The site on this Helicobacter pullorum formyltransferase family protein posed a problem of mixed chemistry: a binder had to cover nonpolar side chains, many of them on loops, while accommodating the charged groups and exposed backbone among them. A script chose substitutions in a nanobody (VHH) directed at this surface, making each variant from the best design so far, termed the parent sequence. All structures and binding outcomes were computed, and none was tested by experiment.

Target sequence: MLFPHRPYSKKSVSAESIAIRHRIPYRRCLSDMEIDGECDVYLVAGSNILSKKCVESKRIINAHPGIIPMVRGLDSFKWAIYEDKPLGVTLHYLSEETDKGEIISIMQTFIYEGDTIETLARRHYENEIYMLSNFLFYLENPTNYFVGIQECESKRRMGIVIEREMLNKVPLYVQRWKV

Starting nanobody sequence: QVQLVESGGGSVQAGGSLRLSCAASGNIDRMWAMGWFRQAPGKEREGVAALFRFADSTYYADSVKGRFTVSLDNAKNTVYLQMNSLKPEDTALYYCAASRHLTSGGTFRPSEANYWGQGTQVTVSA

This is the structural model for those sequences.
């Protein structure tokens, strides 16, 4: 991996520390099979792929860093740039098929003159955080989605050769997509 | 900045054909939606036809289905509206429009358009 698409922080705080500070219940689970069905809705804020049983038994909301179903799978931020596709974050319910659950909302990540891979990645990740943090607003204010968005194959982790090519495409991508 | 310039309007007898063109400058090749609206005297602007770039789909108002065809030539950065079997009620000022924003529902509404052309007049006589 040449570029992590989510900004790295040198001084991160553990989820446990945050929970203690804000008096939020905290429990460490070794697998998703240990998660109780006690909540009406669950949010994903960074995890491995969840098991089919977990996804089928719970209402789970994820903010996917791609416009579903056009940009699905791993490294969606990088694949969108590489394939000259628009950037956006999809708030959706998980399903057993990768990135195919019910769509709640899509937020476009706009691109501006002078953007770099770093500024794009930050804005895109901030949109992920915004959608998850405000999920109740999106549930209460559903919108019609662009019907018939082209479905594309789910992507695997981008290999280092393709990632280097993607990084070289960024200046042209910005010029083509800038508002 | 995107500029849209329509051409190809004019007068034609009922049953005739016209082809409208919308030449674009700027970054139109990455629009979510592009298409045509029209406004007849005393009426509100209405959607006629639209292309949805990332959905491989089109929209046509019921009144023009089967008679009008919208198309895009990426190489020429131009949107076309082929109008066949024209009727007097097709008489209107026709506008090219585009949206950089995600549009809703498989239609293209005037409130969703970010860019507009100046319009080109189509007049169909009985």
């Amino acid at each position: 991996m040449l570029f992590p698409h989510r900004p790295y922080s040198k001084k991160s705080v553990s989820a446990e520390s945050i929970a203690i500070r804000h008096r939020i219940p905290y429990r460490r689970c070794l697998s998703d099979m240990e998660i109780d069905g006690e909540c009406d809705v669950y949010l994903v804020a960074g995890s491995n792929i969840l098991s089919k049983k977990c996804v089928e038994s719970k209402r789970i909301i994820n903010a996917h860093p791609g416009i579903i179903p056009m940009v699905r799978g791993l490294d969606s931020f990088k694949w969108a740039i590489y394939e000259d596709k628009p950037l956006g974050v999809t708030l959706h319910y998980l399903s057993e098929e990768t990135d195919k659950g019910e769509i709640i909302s899509i937020m476009q990540t706009f691109i501006y003159e002078g953007d770099t891979i770093e500024t794009l990645a930050r804005r895109h990740y901030e949109n992920e955080i915004y959608m998850l943090s405000n999920f109740l607003f999106y549930l209460e204010n559903p919108t019609n989605y662009f019907v018939g968005i082209q479905e594309c194959e789910s992507k695997r982790r981008m290999g280092i050769v393709i990632e280097r090519e993607m990084l070289n495409k960024v200046p042209l991508y910005v010029q083509r997509w800038k508002v | 900045q995107v500029q849209l310039v329509e051409s190809g309007g004019g007068s034609v007898q009922a049953g005739g054909s016209l082809r409208l063109s919308c030449a674009a400058s700027g970054n139109i090749d990455r629009m979510w939606a592009m298409g045509w609206f029209r406004q007849a005297p005393g009426k509100e602007r209405e959607g006629v036809a639209a292309l949805f770039r990332f959905a491989d789909s089109t929209y046509y108002a019921d009144s023009v289905k089967g008679r009008f065809t919208v198309s895009l030539d990426n190489a020429k950065n131009t949107v076309y509206l082929q109008m066949n079997s024209l009727k007097p009620e097709d008489t209107a000022l026709y506008y090219c429009a585009a949206s950089r924003h995600l549009t809703s529902g498989g239609t293209f509404r005037p409130s969703e358009a970010n860019y507009w052309g100046q319009g080109t007049q189509v007049t169909v006589s009985a």

Residues were numbered sequentially along each chain, not by an antibody scheme. In the starting model, CDR1 residue W32 lay against target I67, M70, P86 and Q108, hydrogen-bonding to the last. Binder R30 formed a salt bridge with target D84 and rested on W177 and the like-charged R176, while binder D29 paired with target R176 and binder N27 bonded to the backbone of target Q175. In CDR2, F54 covered target M70, P86 and W177. In CDR3, H101 met target F110, and the backbones of binder R100 and L102 hydrogen-bonded to target Q108.

## Variant 1

L102→R/S104→Q greatly reduced predicted binding. Binder L102 had rested against target I106, while binder S104 had only grazed target N144 and Y145. The variant could not be placed reliably on the target. Bringing a charge beside the nonpolar isoleucine may have been unfavorable, although the two substitutions were not tested separately.

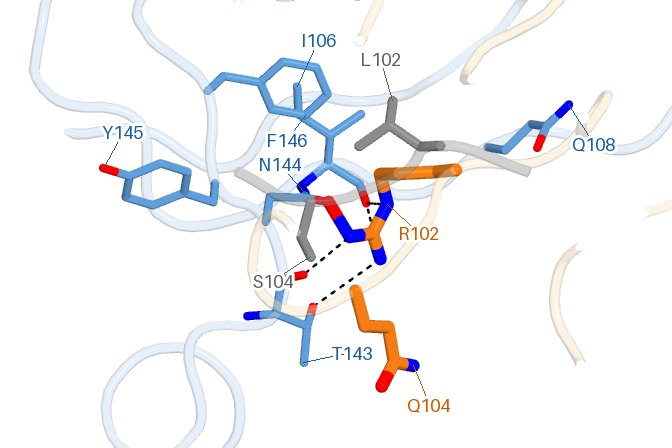
Binder L102→R/S104→Q near target I106, Q108, N144 and Y145, with old side chains in gray, new ones in orange and target residues in blue. The close-ups each come from a single predicted structure, whose polar contacts are dashed; the text goes by what most predictions agree on, which may be fewer bonds.

## Variant 2

F52→I/A55→V/H101→T improved predicted binding and gave a new parent sequence. The pose shifted: whereas binder A55 had contacted target G148, V55 lay against target I106 and Y145. That tyrosine also gained contact with binder S57 and, marginally, I52. Binder T101 kept the contact with target F110.

The shift cost the salt bridge from binder D29 to target R176, the contact of binder W32 with target M70, and a backbone hydrogen bond between binder F54 and target Q150. Nonpolar packing around the larger valine plausibly outweighed these losses, but no substitution could be credited alone.

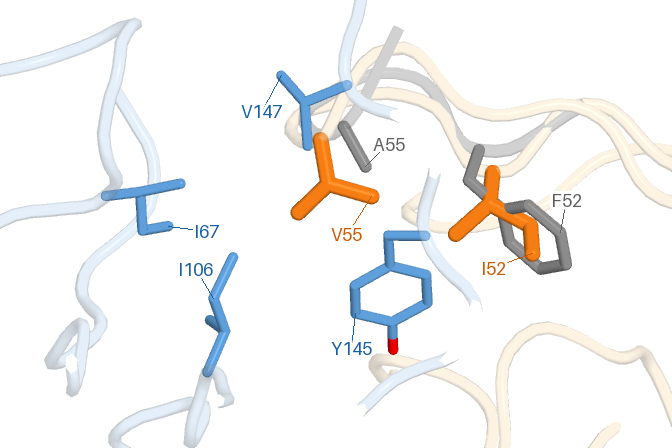
Binder F52→I/A55→V near target I67, I106, Y145 and V147, with the old binder superimposed on the new pose.

## Variant 3

With I52→L/R100→Y/G105→N, the modelled interaction became much weaker. Binder R100 had contacted target V179 and bonded through its backbone to Q108, whereas binder I52 and G105 were peripheral. No dependable pose emerged. Exchanging the flexible arginine for a rigid ring was one possible cause, and losing the glycine's backbone freedom was another.

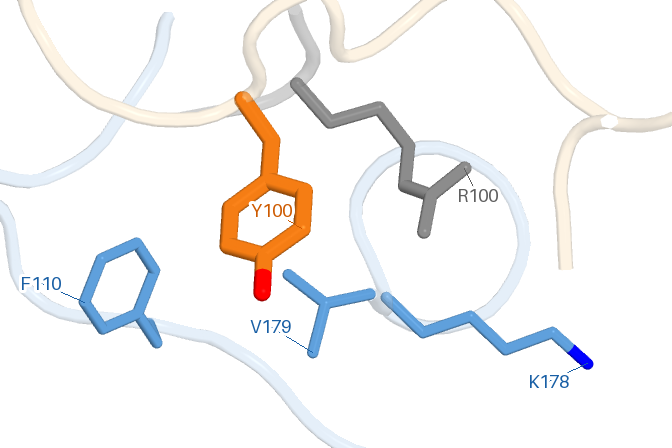
Binder R100→Y beside target F110, K178 and V179.

## Variant 4

W32→F/I52→F/T101→N ranked far below the parent sequence. Binder W32 had spanned target I67, P86 and Q108, a surface that phenylalanine might cover less fully, and asparagine lacked the methyl group that binder T101 could offer target F110. Binder position 52 returned to its starting residue. Without a trustworthy pose, these explanations remained tentative.

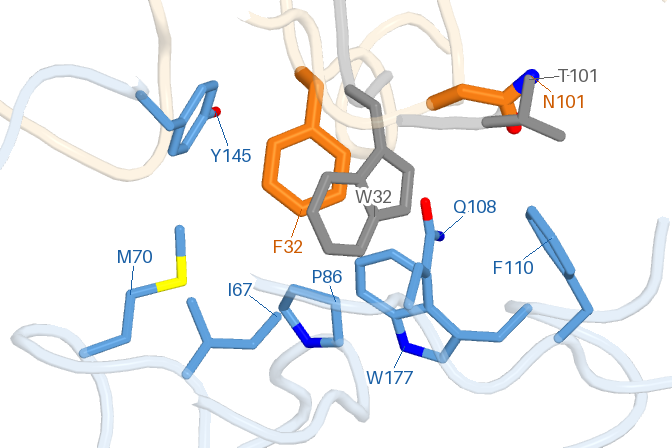
Binder W32→F/T101→N among target I67, P86, Q108 and F110.

## Variant 5

W32→V/T101→I sharply reduced predicted binding, leaving no well-defined complex. Both new side chains were hydrophobic, but valine was probably too short to replace the indole against target I67, P86 and Q108. Whether isoleucine suited target F110 could not be judged from this pair.

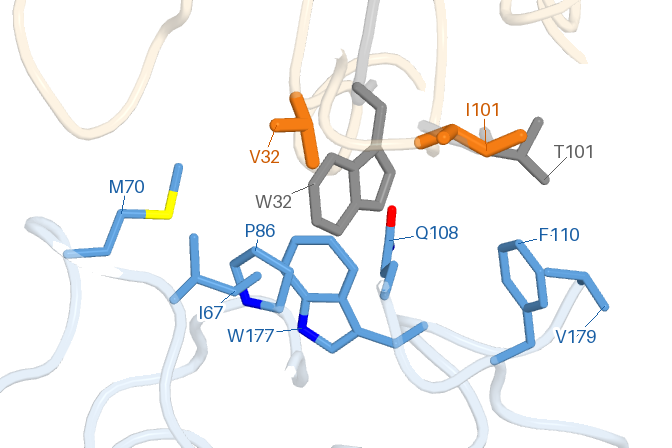
Binder W32→V/T101→I with target I67, P86, Q108, F110 and V179.

## Variant 6

The combination D56→H/T101→D/G106→D ranked much lower. Binder D56 had skimmed target F146, G148 and Q150, and binder G106 had brushed target N144 and Y145. The new contacts were unresolved. A carboxylate at binder position 101, beside the nonpolar ring of target F110, could have been costly to desolvate, and replacing the glycine could have strained CDR3.

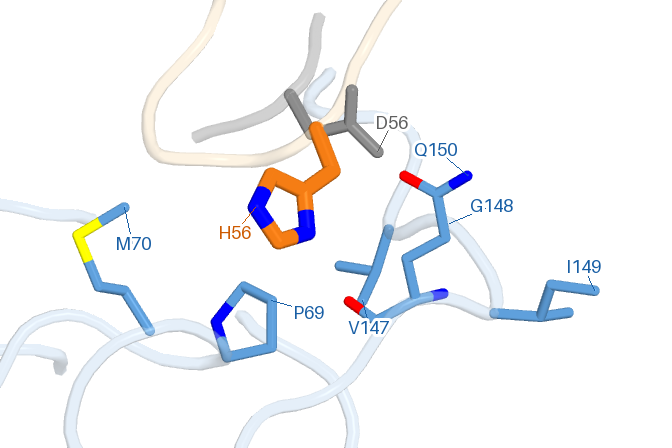
Binder D56→H near target V147, G148, I149 and Q150.

## Variant 7

After W32→S/D56→Y/G105→I, the modelled interaction was far weaker and its geometry uncertain. Serine removed the large ring that had covered target I67 and P86, while the other substitutions added bulk where contact had been slight. Every variant replacing binder W32 had now fared badly, which suggested a need for the indole, although each carried other changes.

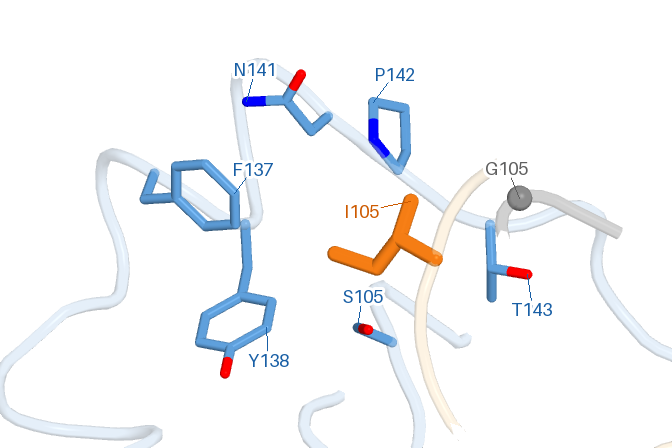
Binder G105→I near target F137, Y138, N141 and P142.

## Variant 8

F54→Y/T103→V caused a large reduction in predicted binding. Binder F54 had sat against target M70, P86 and W177, where an added hydroxyl might have lacked a polar partner. Binder T103 had bonded to target Y145 through its backbone, so valine need not have broken that bond directly. No reliable pose was available to distinguish the effects.

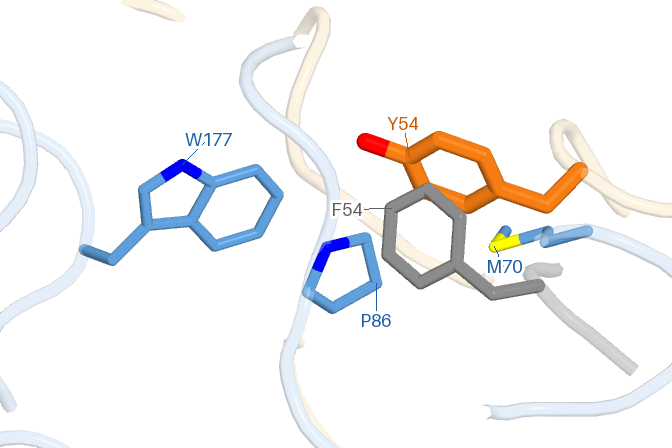
Binder F54→Y beside target M70, P86 and W177.

## Variant 9

R30→G/F54→E ranked far lower and yielded no convincing placement. Glycine removed the side chain that had paired with target D84 and leaned on R176 and W177. Glutamate introduced a charge at the position facing nonpolar target M70 and P86. Either could have explained the loss, and both altered the packing partners of target W177.

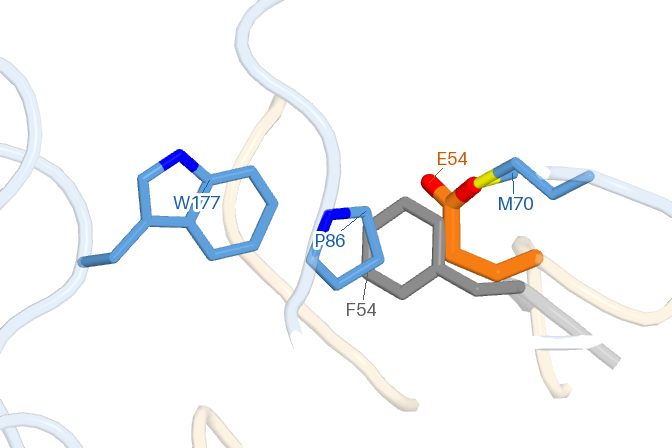
Binder F54→E with target M70, P86 and W177, the variant being overlaid on the earlier design's pose.

## Variant 10

For F54→Y/T101→N/G105→I, predicted binding was greatly reduced, and the binder's position was again uncertain. Each substitution had already appeared in a different low-ranking variant. Added polarity opposite target M70, P86 and F110 offered one explanation, and crowding at the former binder glycine another.

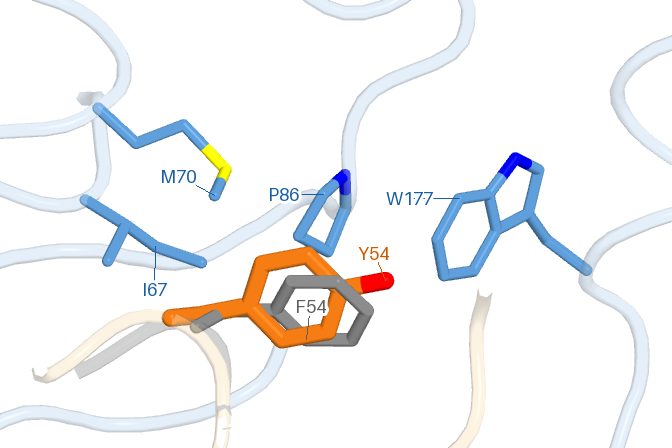
Binder F54→Y near target I67, M70, P86 and W177, with the variant superimposed on the earlier design's pose.

## Variant 11

F54→N/G106→S made the modelled interaction much weaker, with no credible pose. A small polar amide was unlikely to reproduce the phenyl ring's fit against target M70, P86 and W177. Binder G106 had made only glancing contacts, but an effect of serine on loop shape could not be excluded.

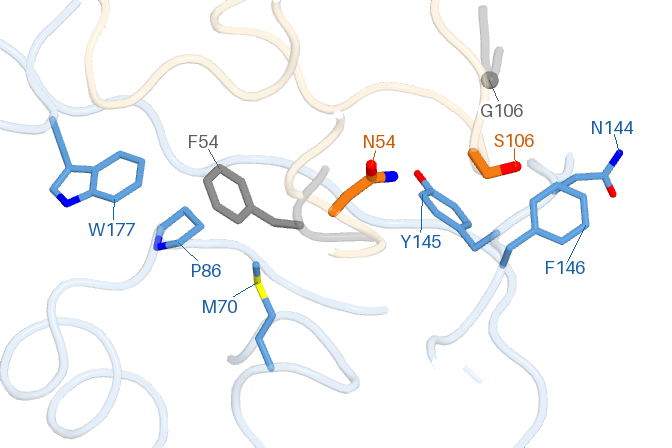
Binder F54→N/G106→S with target M70, P86, N144, Y145 and W177.

## Variant 12

The R30→W/V55→A variant ranked far beneath the parent sequence, and its contacts could not be assigned. Tryptophan could not replace the salt bridge to target D84, and alanine offered less surface to target I106 and Y145. Because alanine had supported a defined pose in the starting design, the bulky tryptophan or the altered sequence context probably contributed.

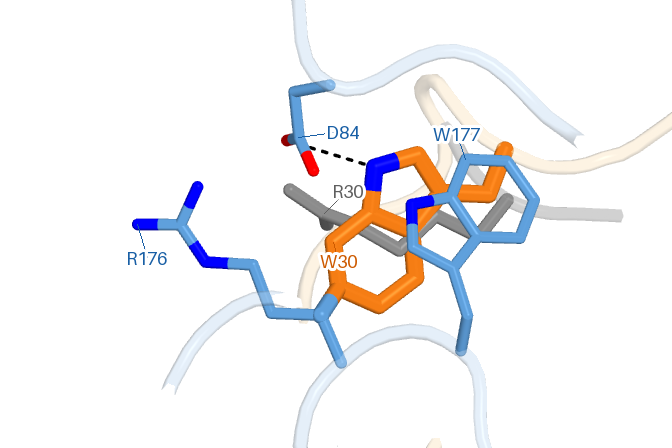
Binder R30→W beside target D84, R176 and W177.

## Variant 13

S57→M/G106→P reduced predicted binding. Binder M57 lay against target Y145 as serine had, while binder P106 still brushed target N144 but no longer Y145. Elsewhere, binder R30 exchanged its salt bridge with target D84 for a hydrogen bond to the backbone of target R176. The longer methionine or the constrained proline may have disturbed how the loops sat on the target.

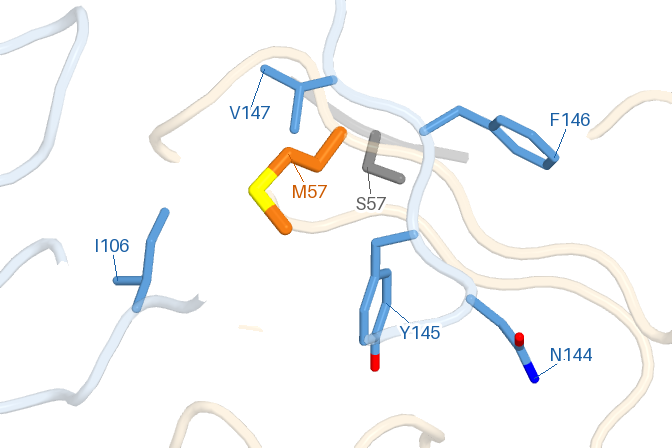
Binder S57→M near target I106, N144, Y145 and F146.

## Variant 14

D29→A/T101→Y/T103→K left the modelled interaction far weaker, although a pose was retained. Binder Y101 still met target F110, and binder position 29 had no persistent contact before or after. However, binder K103 lost the backbone hydrogen bond to target Y145, and binder L102 came away from target I106. The larger side chains may therefore have unsettled CDR3.

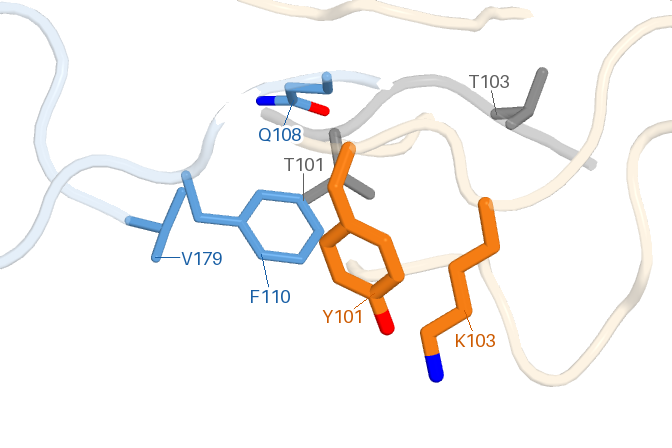
Binder T101→Y/T103→K with target Q108, F110 and V179.

## Variant 15

R53→Q/D56→G ranked higher and became the parent sequence. Binder position 53 made no lasting target contact with either residue, and glycine gave up the faint contacts of binder D56 with target F146, G148 and Q150. Direct contacts thus did not explain the gain. Glycine may have relaxed the CDR2 turn or removed a poorly compensated charge from the rim.

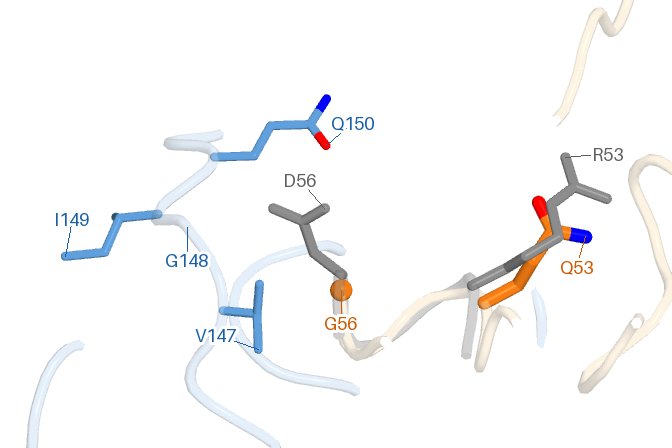
Binder R53→Q/D56→G near target V147, G148, I149 and Q150.

## Variant 16

With R30→Q/S57→Y, predicted binding was essentially unchanged, and the parent sequence was kept. Binder Q30 retained contact with target W177 but lost both the packing and the like-charge proximity to target R176, effects that may have offset each other. Binder Y57 contacted target Y145, as serine had done.

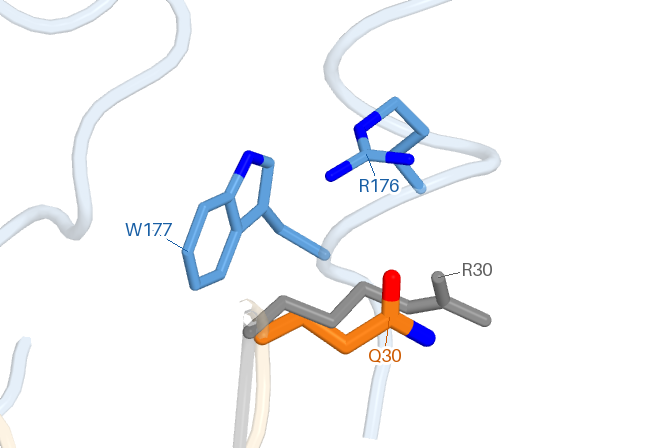
Binder R30→Q beside target R176 and W177.

## Variant 17

M34→L/I52→K strengthened the modelled interaction, and both substitutions were carried forward. Neither position steadily contacted the target in the parent sequence or the variant. Binder W32 nevertheless gained contact with target L87, while binder T103 lost its backbone hydrogen bond to target Y145. The benefit was presumably indirect, perhaps arising from an adjustment in how the tryptophan was seated.

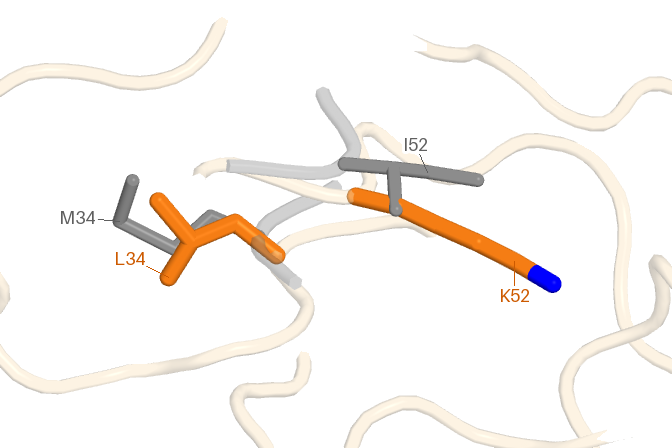
Binder M34→L/I52→K, with no target residue close enough to be drawn.

## Final design and site preferences

Variant 17 was the best design overall, ranking far above the start with a confidently predicted interface. It carried M34→L/F52→K/R53→Q/A55→V/D56→G/H101→T, accumulated through variants 2, 15 and 17.

Final nanobody sequence: QVQLVESGGGSVQAGGSLRLSCAASGNIDRMWALGWFRQAPGKEREGVAALKQFVGSTYYADSVKGRFTVSLDNAKNTVYLQMNSLKPEDTALYYCAASRTLTSGGTFRPSEANYWGQGTQVTVSA

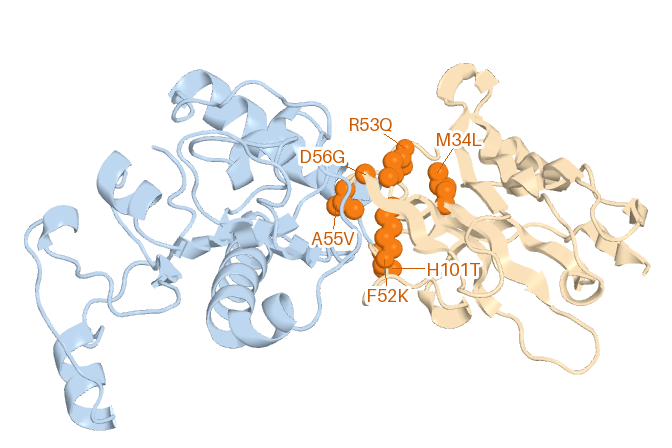
The whole final complex, with the target in pale blue, the binder in pale orange and side chains that differ from the start as orange spheres.

Because substitutions always came in groups, preferences at single positions remained inferences. The predictions favored an aromatic core, with binder W32 on target I67, P86, L87 and Q108, and binder F54 on target M70, P86 and W177. Around it they favored compact, branched side chains: binder V55 against target I106 and Y145, and binder T101 against target F110 and V179. Binder R100 and L102 supplied backbone hydrogen bonds to target Q108, with R100 also engaging target K178 and V179.

The rim appeared more tolerant. Binder R30 paired with target D84 and binder S57 met target N144 and Y145, yet glutamine and tyrosine together served about equally well. Gains also came from changes at positions with little or no target contact. The predictions disfavored combinations that shrank binder W32, made F54 more polar, placed charge or much greater bulk at binder positions 101 to 103, or replaced the CDR3 glycines G105 and G106.